# Redesigning an antibody Fv against a PfkB domain protein

The target is the carbohydrate kinase PfkB domain-containing protein from Oliverpabstia intestinalis.

Target sequence: MRLAAIGDNCVDFYEKQGWAYPGGNAVNVAAYGRQLGMDAAYLGWIGTDNFGDMMQEKLKEQDVETVRMQRKQGKTAITYIELLDGDRKFGEDFLNVLEGFQLSDGDLQYLAGFLNKALEGEPLKRCMEAGAKKAALTISHFGAW

Starting Fv, numbered sequentially along each chain: VH: QVQLQESGPGLVAPSQSLSITCTVSGFSLTSAKVNWVRQPPGKGLEWLGMIWYDGDTYYNSALKSRLSISKDNSKSQVFLKMNSLHTDDTARYYCARLKPPRLDYWGQGTTVTVSS VL: DIVLTQSPASLSASVGETVTITCRASGNIYELIAWYQQKQGKSPQLLVYYADYLEDGVPSRFSGSGSGTQYSLKINSLQPDDFGSYYCQHRYGPPLTFGGGTKLEIK

Every structure and effect on binding below comes from computation, not experiment.

## VH T57A / VL Y30F

Is this mutant an improvement over the starting design? Yes, it is predicted to bind better, and it becomes the running best.

In CDR-L1, VL F30 rests against target N50 and F51 as the tyrosine did, so that contact seems not to need the hydroxyl. VH position 57, in CDR-H2, has no stable contact before or after. The contacts don't explain the gain, and neither substitution can take sole credit.

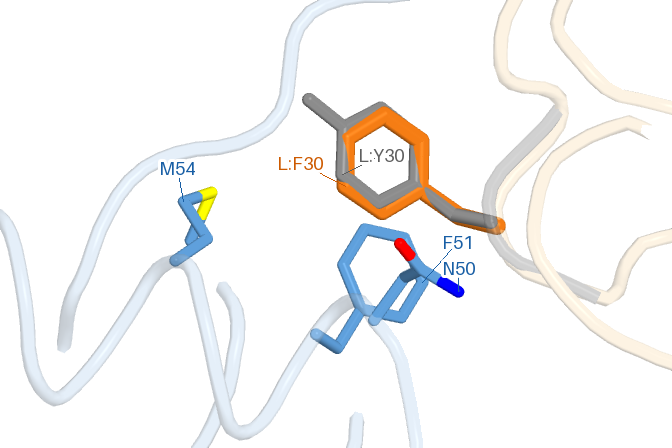
VL Y30F beside target N50, F51 and M54, with the old side chain gray, the new one orange and target residues blue. In every panel, a dashed line is a polar contact in that particular model; the text goes by what most predictions agree on, which may be fewer bonds.

## VL F30R/L32N/Y50M

Do these substitutions increase affinity? No, predicted affinity falls sharply.

In the running best, VL F30 and L32 cover target F13, N50 and F51, while VL Y50 in CDR-L2 lies against target K75 and makes a backbone hydrogen bond with it. The mutant cannot be placed reliably. Polar side chains may suit the target's phenylalanines poorly, though losing the tyrosine could matter as much.

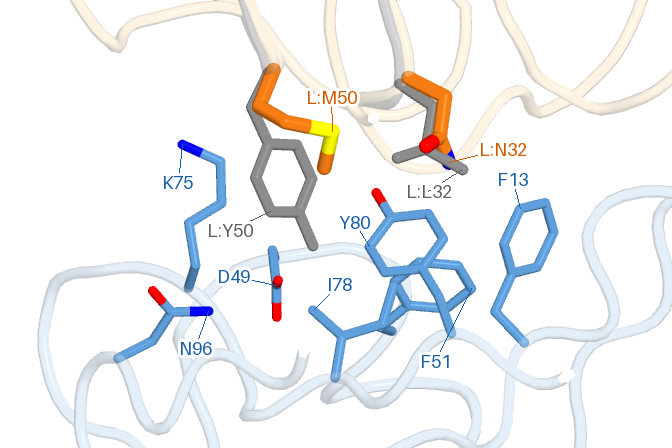
VL Y50M and L32N, overlaid on the earlier pose, near target F13, F51, K75 and I78.

## VL D52G/R91S

Up, down or flat: where does this pair take binding? Flat, in the prediction, so the running best stays.

VL D52 gives up its salt bridge to target K75, and VL R91 its bridge to target E15. The glycine makes no lasting contact, and the serine only grazes target F13. Those bridges may be worth little, or new contacts, such as VH P100 against target E15, may compensate.

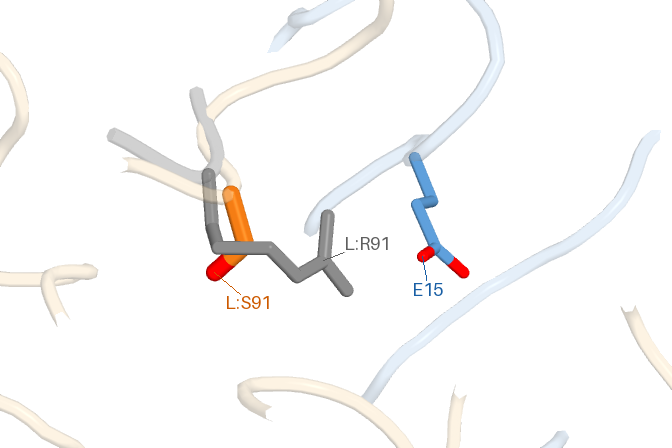
VL R91S beside target E15.

## VH W52Y / VL N28L

Does this mutant lose or gain affinity relative to the running best? It loses predicted affinity and is set aside.

Tyrosine at VH 52 meets target E15, K16 and E82 as tryptophan did, with a smaller ring. Leucine at VL 28 cannot make the asparagine's hydrogen bond to target N50 and loses touch with it. Either change could account for the decline.

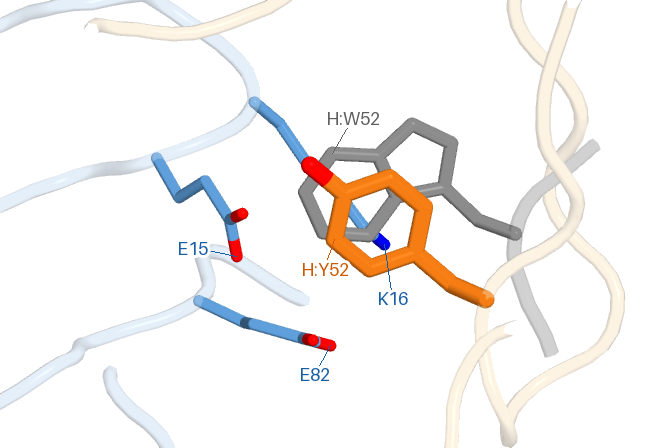
VH W52Y beside target E15, K16 and E82.

## VL F30V/Y50A

What is the verdict on VL F30V/Y50A? It is predicted to be strongly detrimental.

Both substitutions shrink an aromatic side chain, one facing target N50 and F51, the other target K75. Lost packing surface is a plausible cause, but there is no trustworthy model of the new complex to check.

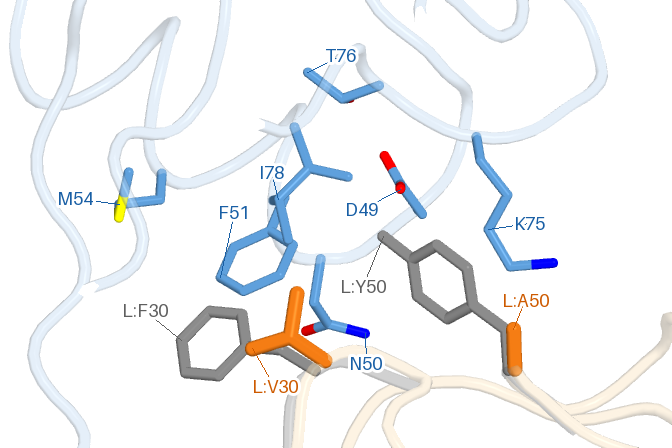
VL Y50A and F30V, overlaid on the earlier pose, near target N50, F51, K75 and I78.

## VL L96Y

Does VL L96Y improve binding? Yes, modelled binding improves, and this mutant becomes the running best.

The leucine in CDR-L3 had no persistent contact with the target. Tyrosine is longer and has a polar tip, and it reaches a hydrogen bond with the backbone of target E15. CDR-H3 also engages more: VH P100 settles against target E15 and E92, and VH P101 against target F94. The benefit probably combines the new bond with this closer fit.

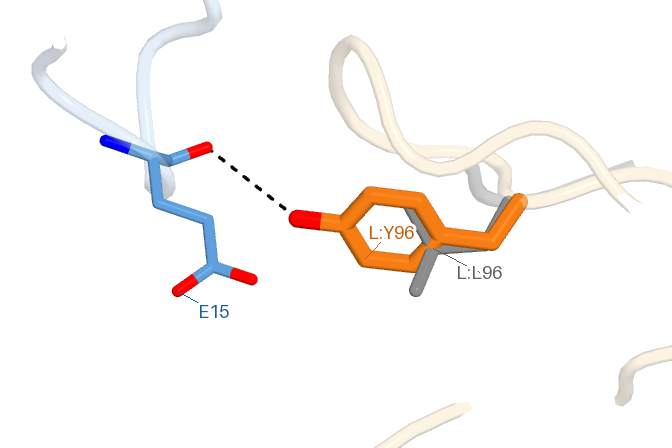
VL L96Y beside target E15.

## VL Y92P

Is VL Y92P an improvement over the running best? No, it is predicted to be a large step backward.

The CDR-L3 tyrosine leaned on target F13, whereas proline only brushes target F13, E15 and G18. VL N28 and E31 also lose hydrogen bonds to target N50. A new salt bridge from VH R102 to target E92 apparently cannot make up the difference in this background.

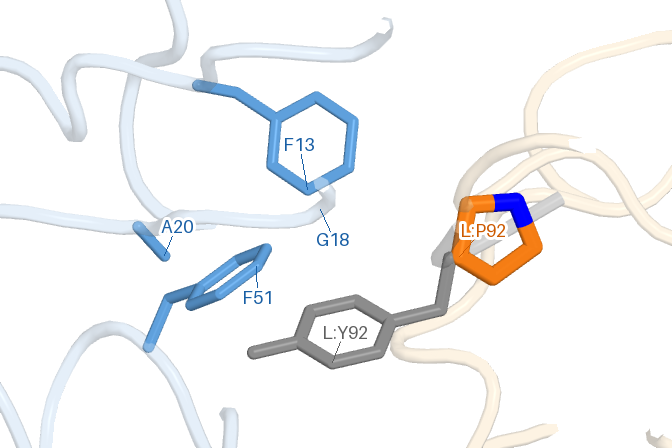
VL Y92P near target F13, G18, A20 and F51.

## VL E31I/R91S/Y92F

Is this a gain-of-affinity combination? No, it greatly reduces computed affinity.

VL E31 sat near the like charge of target D49, but it also hydrogen-bonded to target N50. Isoleucine removes both the repulsion and the side chain's bonding ability. VL R91 was by now making only light contact, and VL Y92 lay against target F13. The mutant's binding mode is too uncertain to show which change hurts.

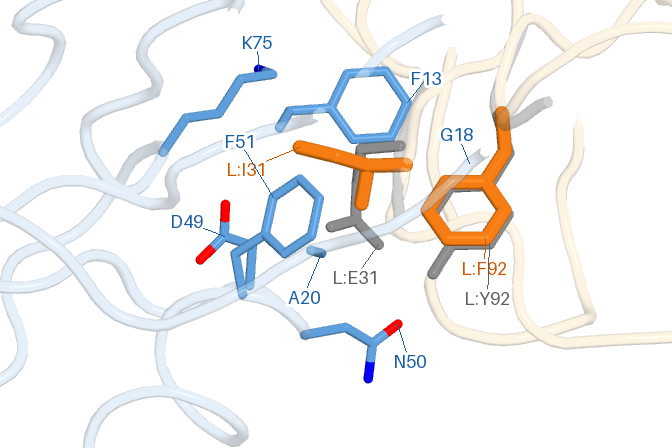
VL E31I and Y92F with target F13, D49, N50 and F51.

## VL F30Y/R91H/Y92P

Does binding go up, go down or stay flat with this trio? It goes up in the prediction, and all three substitutions carry forward.

VL Y30, the starting residue again, still covers target N50 and F51, while VL H91 and P92 only skim the target. The new contacts lie elsewhere: VH Y53 hydrogen-bonds to the backbone of target L83, VH P101 meets target Y80, and VH R102 pairs with target E92. Losses include the salt bridge from VH K33 to target E15.

VL Y92P was very costly alone, so its effect seems to depend on its companions. Perhaps histidine next door lets the loop accommodate proline, but no mutant isolates that pairing.

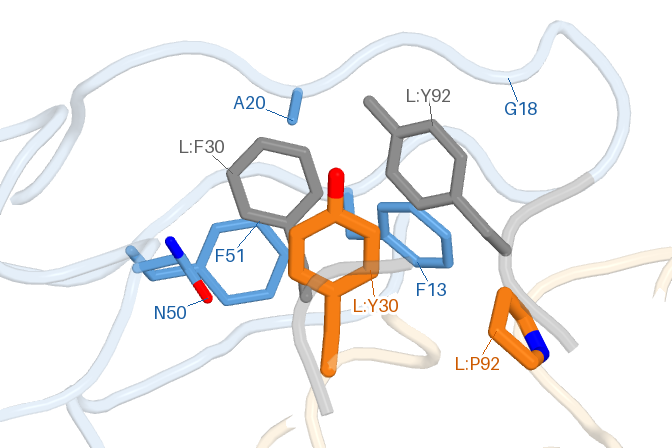
VL F30Y and Y92P near target F13, G18, N50 and F51.

## VL Y53T

Does VL Y53T lose or gain affinity? It loses a great deal of predicted affinity.

This CDR-L2 tyrosine lay against target F94 and hydrogen-bonded to target N96. Threonine keeps a hydroxyl but appears too short for either job, making only glancing contact with target K75. VH P101 also comes away from target Y80. As a lone substitution, this is good evidence that the ring and its reach matter.

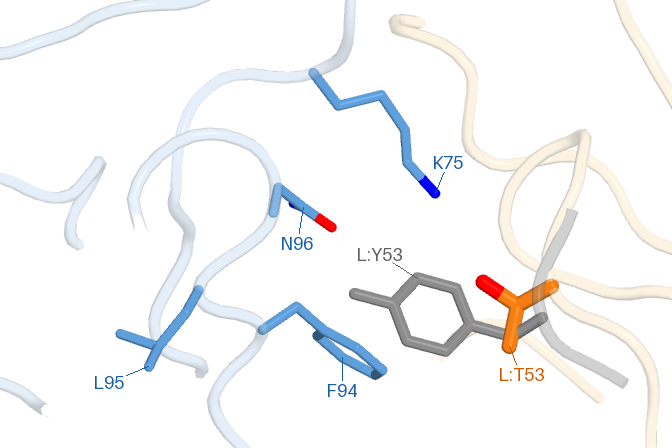
VL Y53T near target K75, F94, L95 and N96.

## VL N28Y/Y50A

And the verdict on VL N28Y/Y50A? Severely detrimental, by the prediction.

VL N28 hydrogen-bonded to target N50, and VL Y50 spread across target K75, I78 and F94. No dependable pose emerges for the mutant. Every replacement of VL Y50 so far accompanies a steep drop, suggesting that its ring is an anchor, although it has never changed alone.

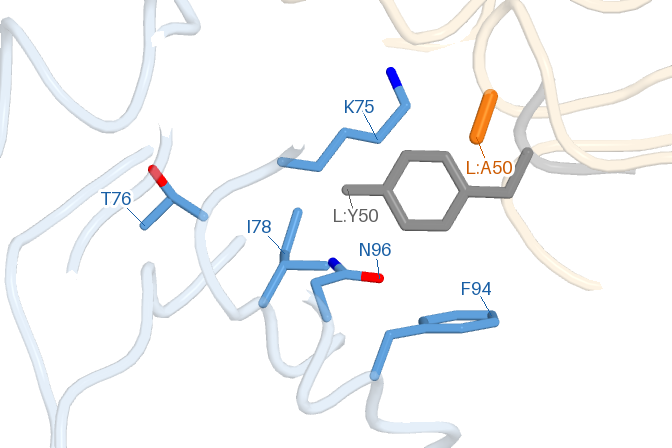
VL Y50A with target K75, T76, I78, F94 and N96.

## VH Y53W

Does VH Y53W represent an improvement? No, predicted binding is neither better nor worse, and the tyrosine stays.

In CDR-H2, tyrosine lay against target E82 and L84 and hydrogen-bonded to the backbone of target L83. Tryptophan instead bonds to target E82 and rests on target L83 and L84. Both offer a ring and a hydrogen-bond donor, which may explain the even trade.

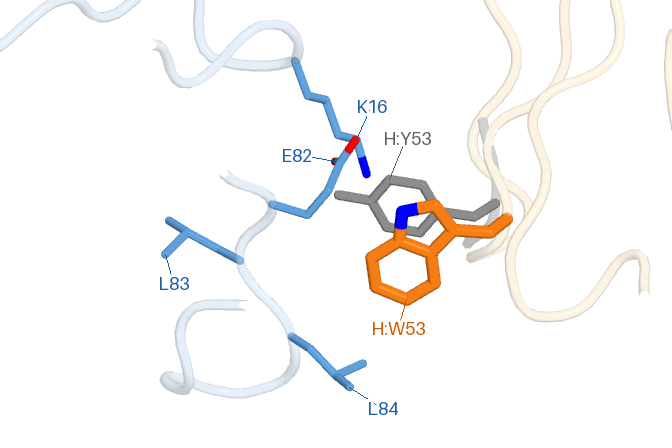
VH Y53W near target K16, E82, L83 and L84.

## VH Y53R / VL E31Y/Y96L

Does this mutant improve on the running best? No, it is a major predicted setback.

VH R53 forms a salt bridge with target E82 but gives up the tyrosine's packing and backbone bond. VL Y31 keeps contact with target K75 and removes the like charge near target D49. Leucine at VL 96 loses the hydrogen bond to target E15. That reversal of an earlier gain is a likely contributor, though the three effects cannot be separated.

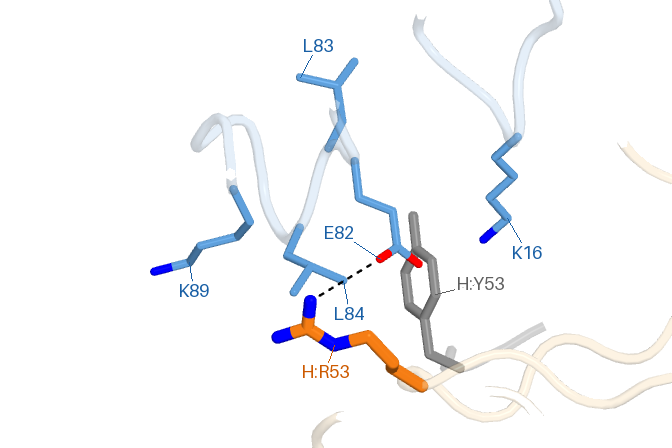
VH Y53R near target K16, E82, L83, L84 and K89.

## VH P100I / VL P92Y

Does this pair raise affinity? No, modelled affinity drops steeply, and the running best stands.

VH I100 touches target E15 and Y80 as proline did, but the restored VL Y92 fails to regain its hold on target F13. VH P101 leaves target Y80, and VL Y96 loses its bond to target E15, although VH K33 recovers its salt bridge there. The prolines may be holding their loops in shapes that position neighboring residues.

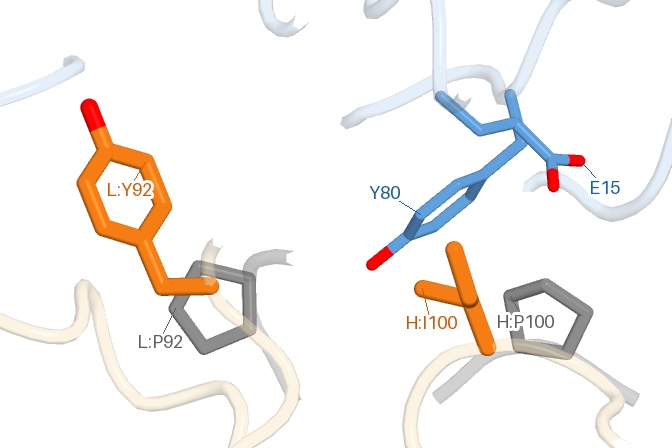
VH P100I and VL P92Y with target E15 and Y80.

## What this target wants from a binder

The best design overall is the one produced by VL F30Y/R91H/Y92P, which differs from the start by VH T57A and VL R91H/Y92P/L96Y. It is predicted to bind far better than the starting Fv, with moderate confidence in the modelled interface.

Final sequence: VH: QVQLQESGPGLVAPSQSLSITCTVSGFSLTSAKVNWVRQPPGKGLEWLGMIWYDGDAYYNSALKSRLSISKDNSKSQVFLKMNSLHTDDTARYYCARLKPPRLDYWGQGTTVTVSS VL: DIVLTQSPASLSASVGETVTITCRASGNIYELIAWYQQKQGKSPQLLVYYADYLEDGVPSRFSGSGSGTQYSLKINSLQPDDFGSYYCQHHPGPPYTFGGGTKLEIK

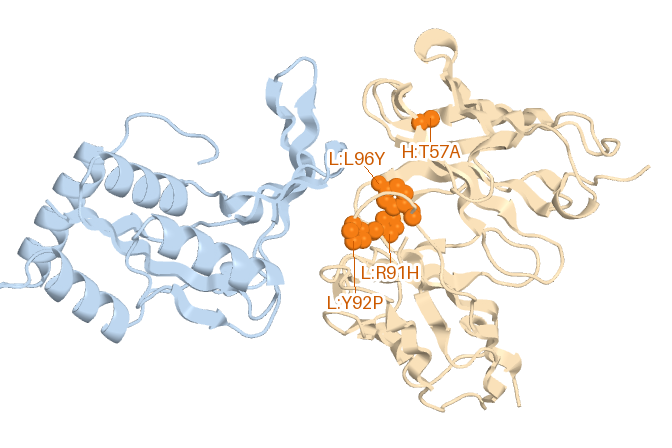
The final complex, with the target pale blue, the binder pale orange and side chains that differ from the start as orange spheres.

The predictions favor aromatic side chains that can also hydrogen-bond. The clearest cases, each tested alone, are VL Y96 reaching target E15 and VL Y53 meeting target F94 and N96. At VH 53, facing target E82 through L84, tyrosine and tryptophan serve about equally.

Combined substitutions give weaker support for keeping VL Y50 over target K75, a ring at VL 30 against target N50 and F51, VL N28 bonded to target N50, and VH W52 against target E15 and K16. The favored design also lays VH P100 and P101 against target Y80, and pairs VH D54 and D56 with target K16 and VH R102 with target E92, though these charged residues were never varied.

The predictions argue against shrinking the interface aromatics or counting on charge pairing alone, since the salt bridges from VL D52 and R91 could go together at no evident cost. They also caution against moving a loop substitution between backgrounds: proline at VL 92 is favored only in the company of VL Y30 and H91.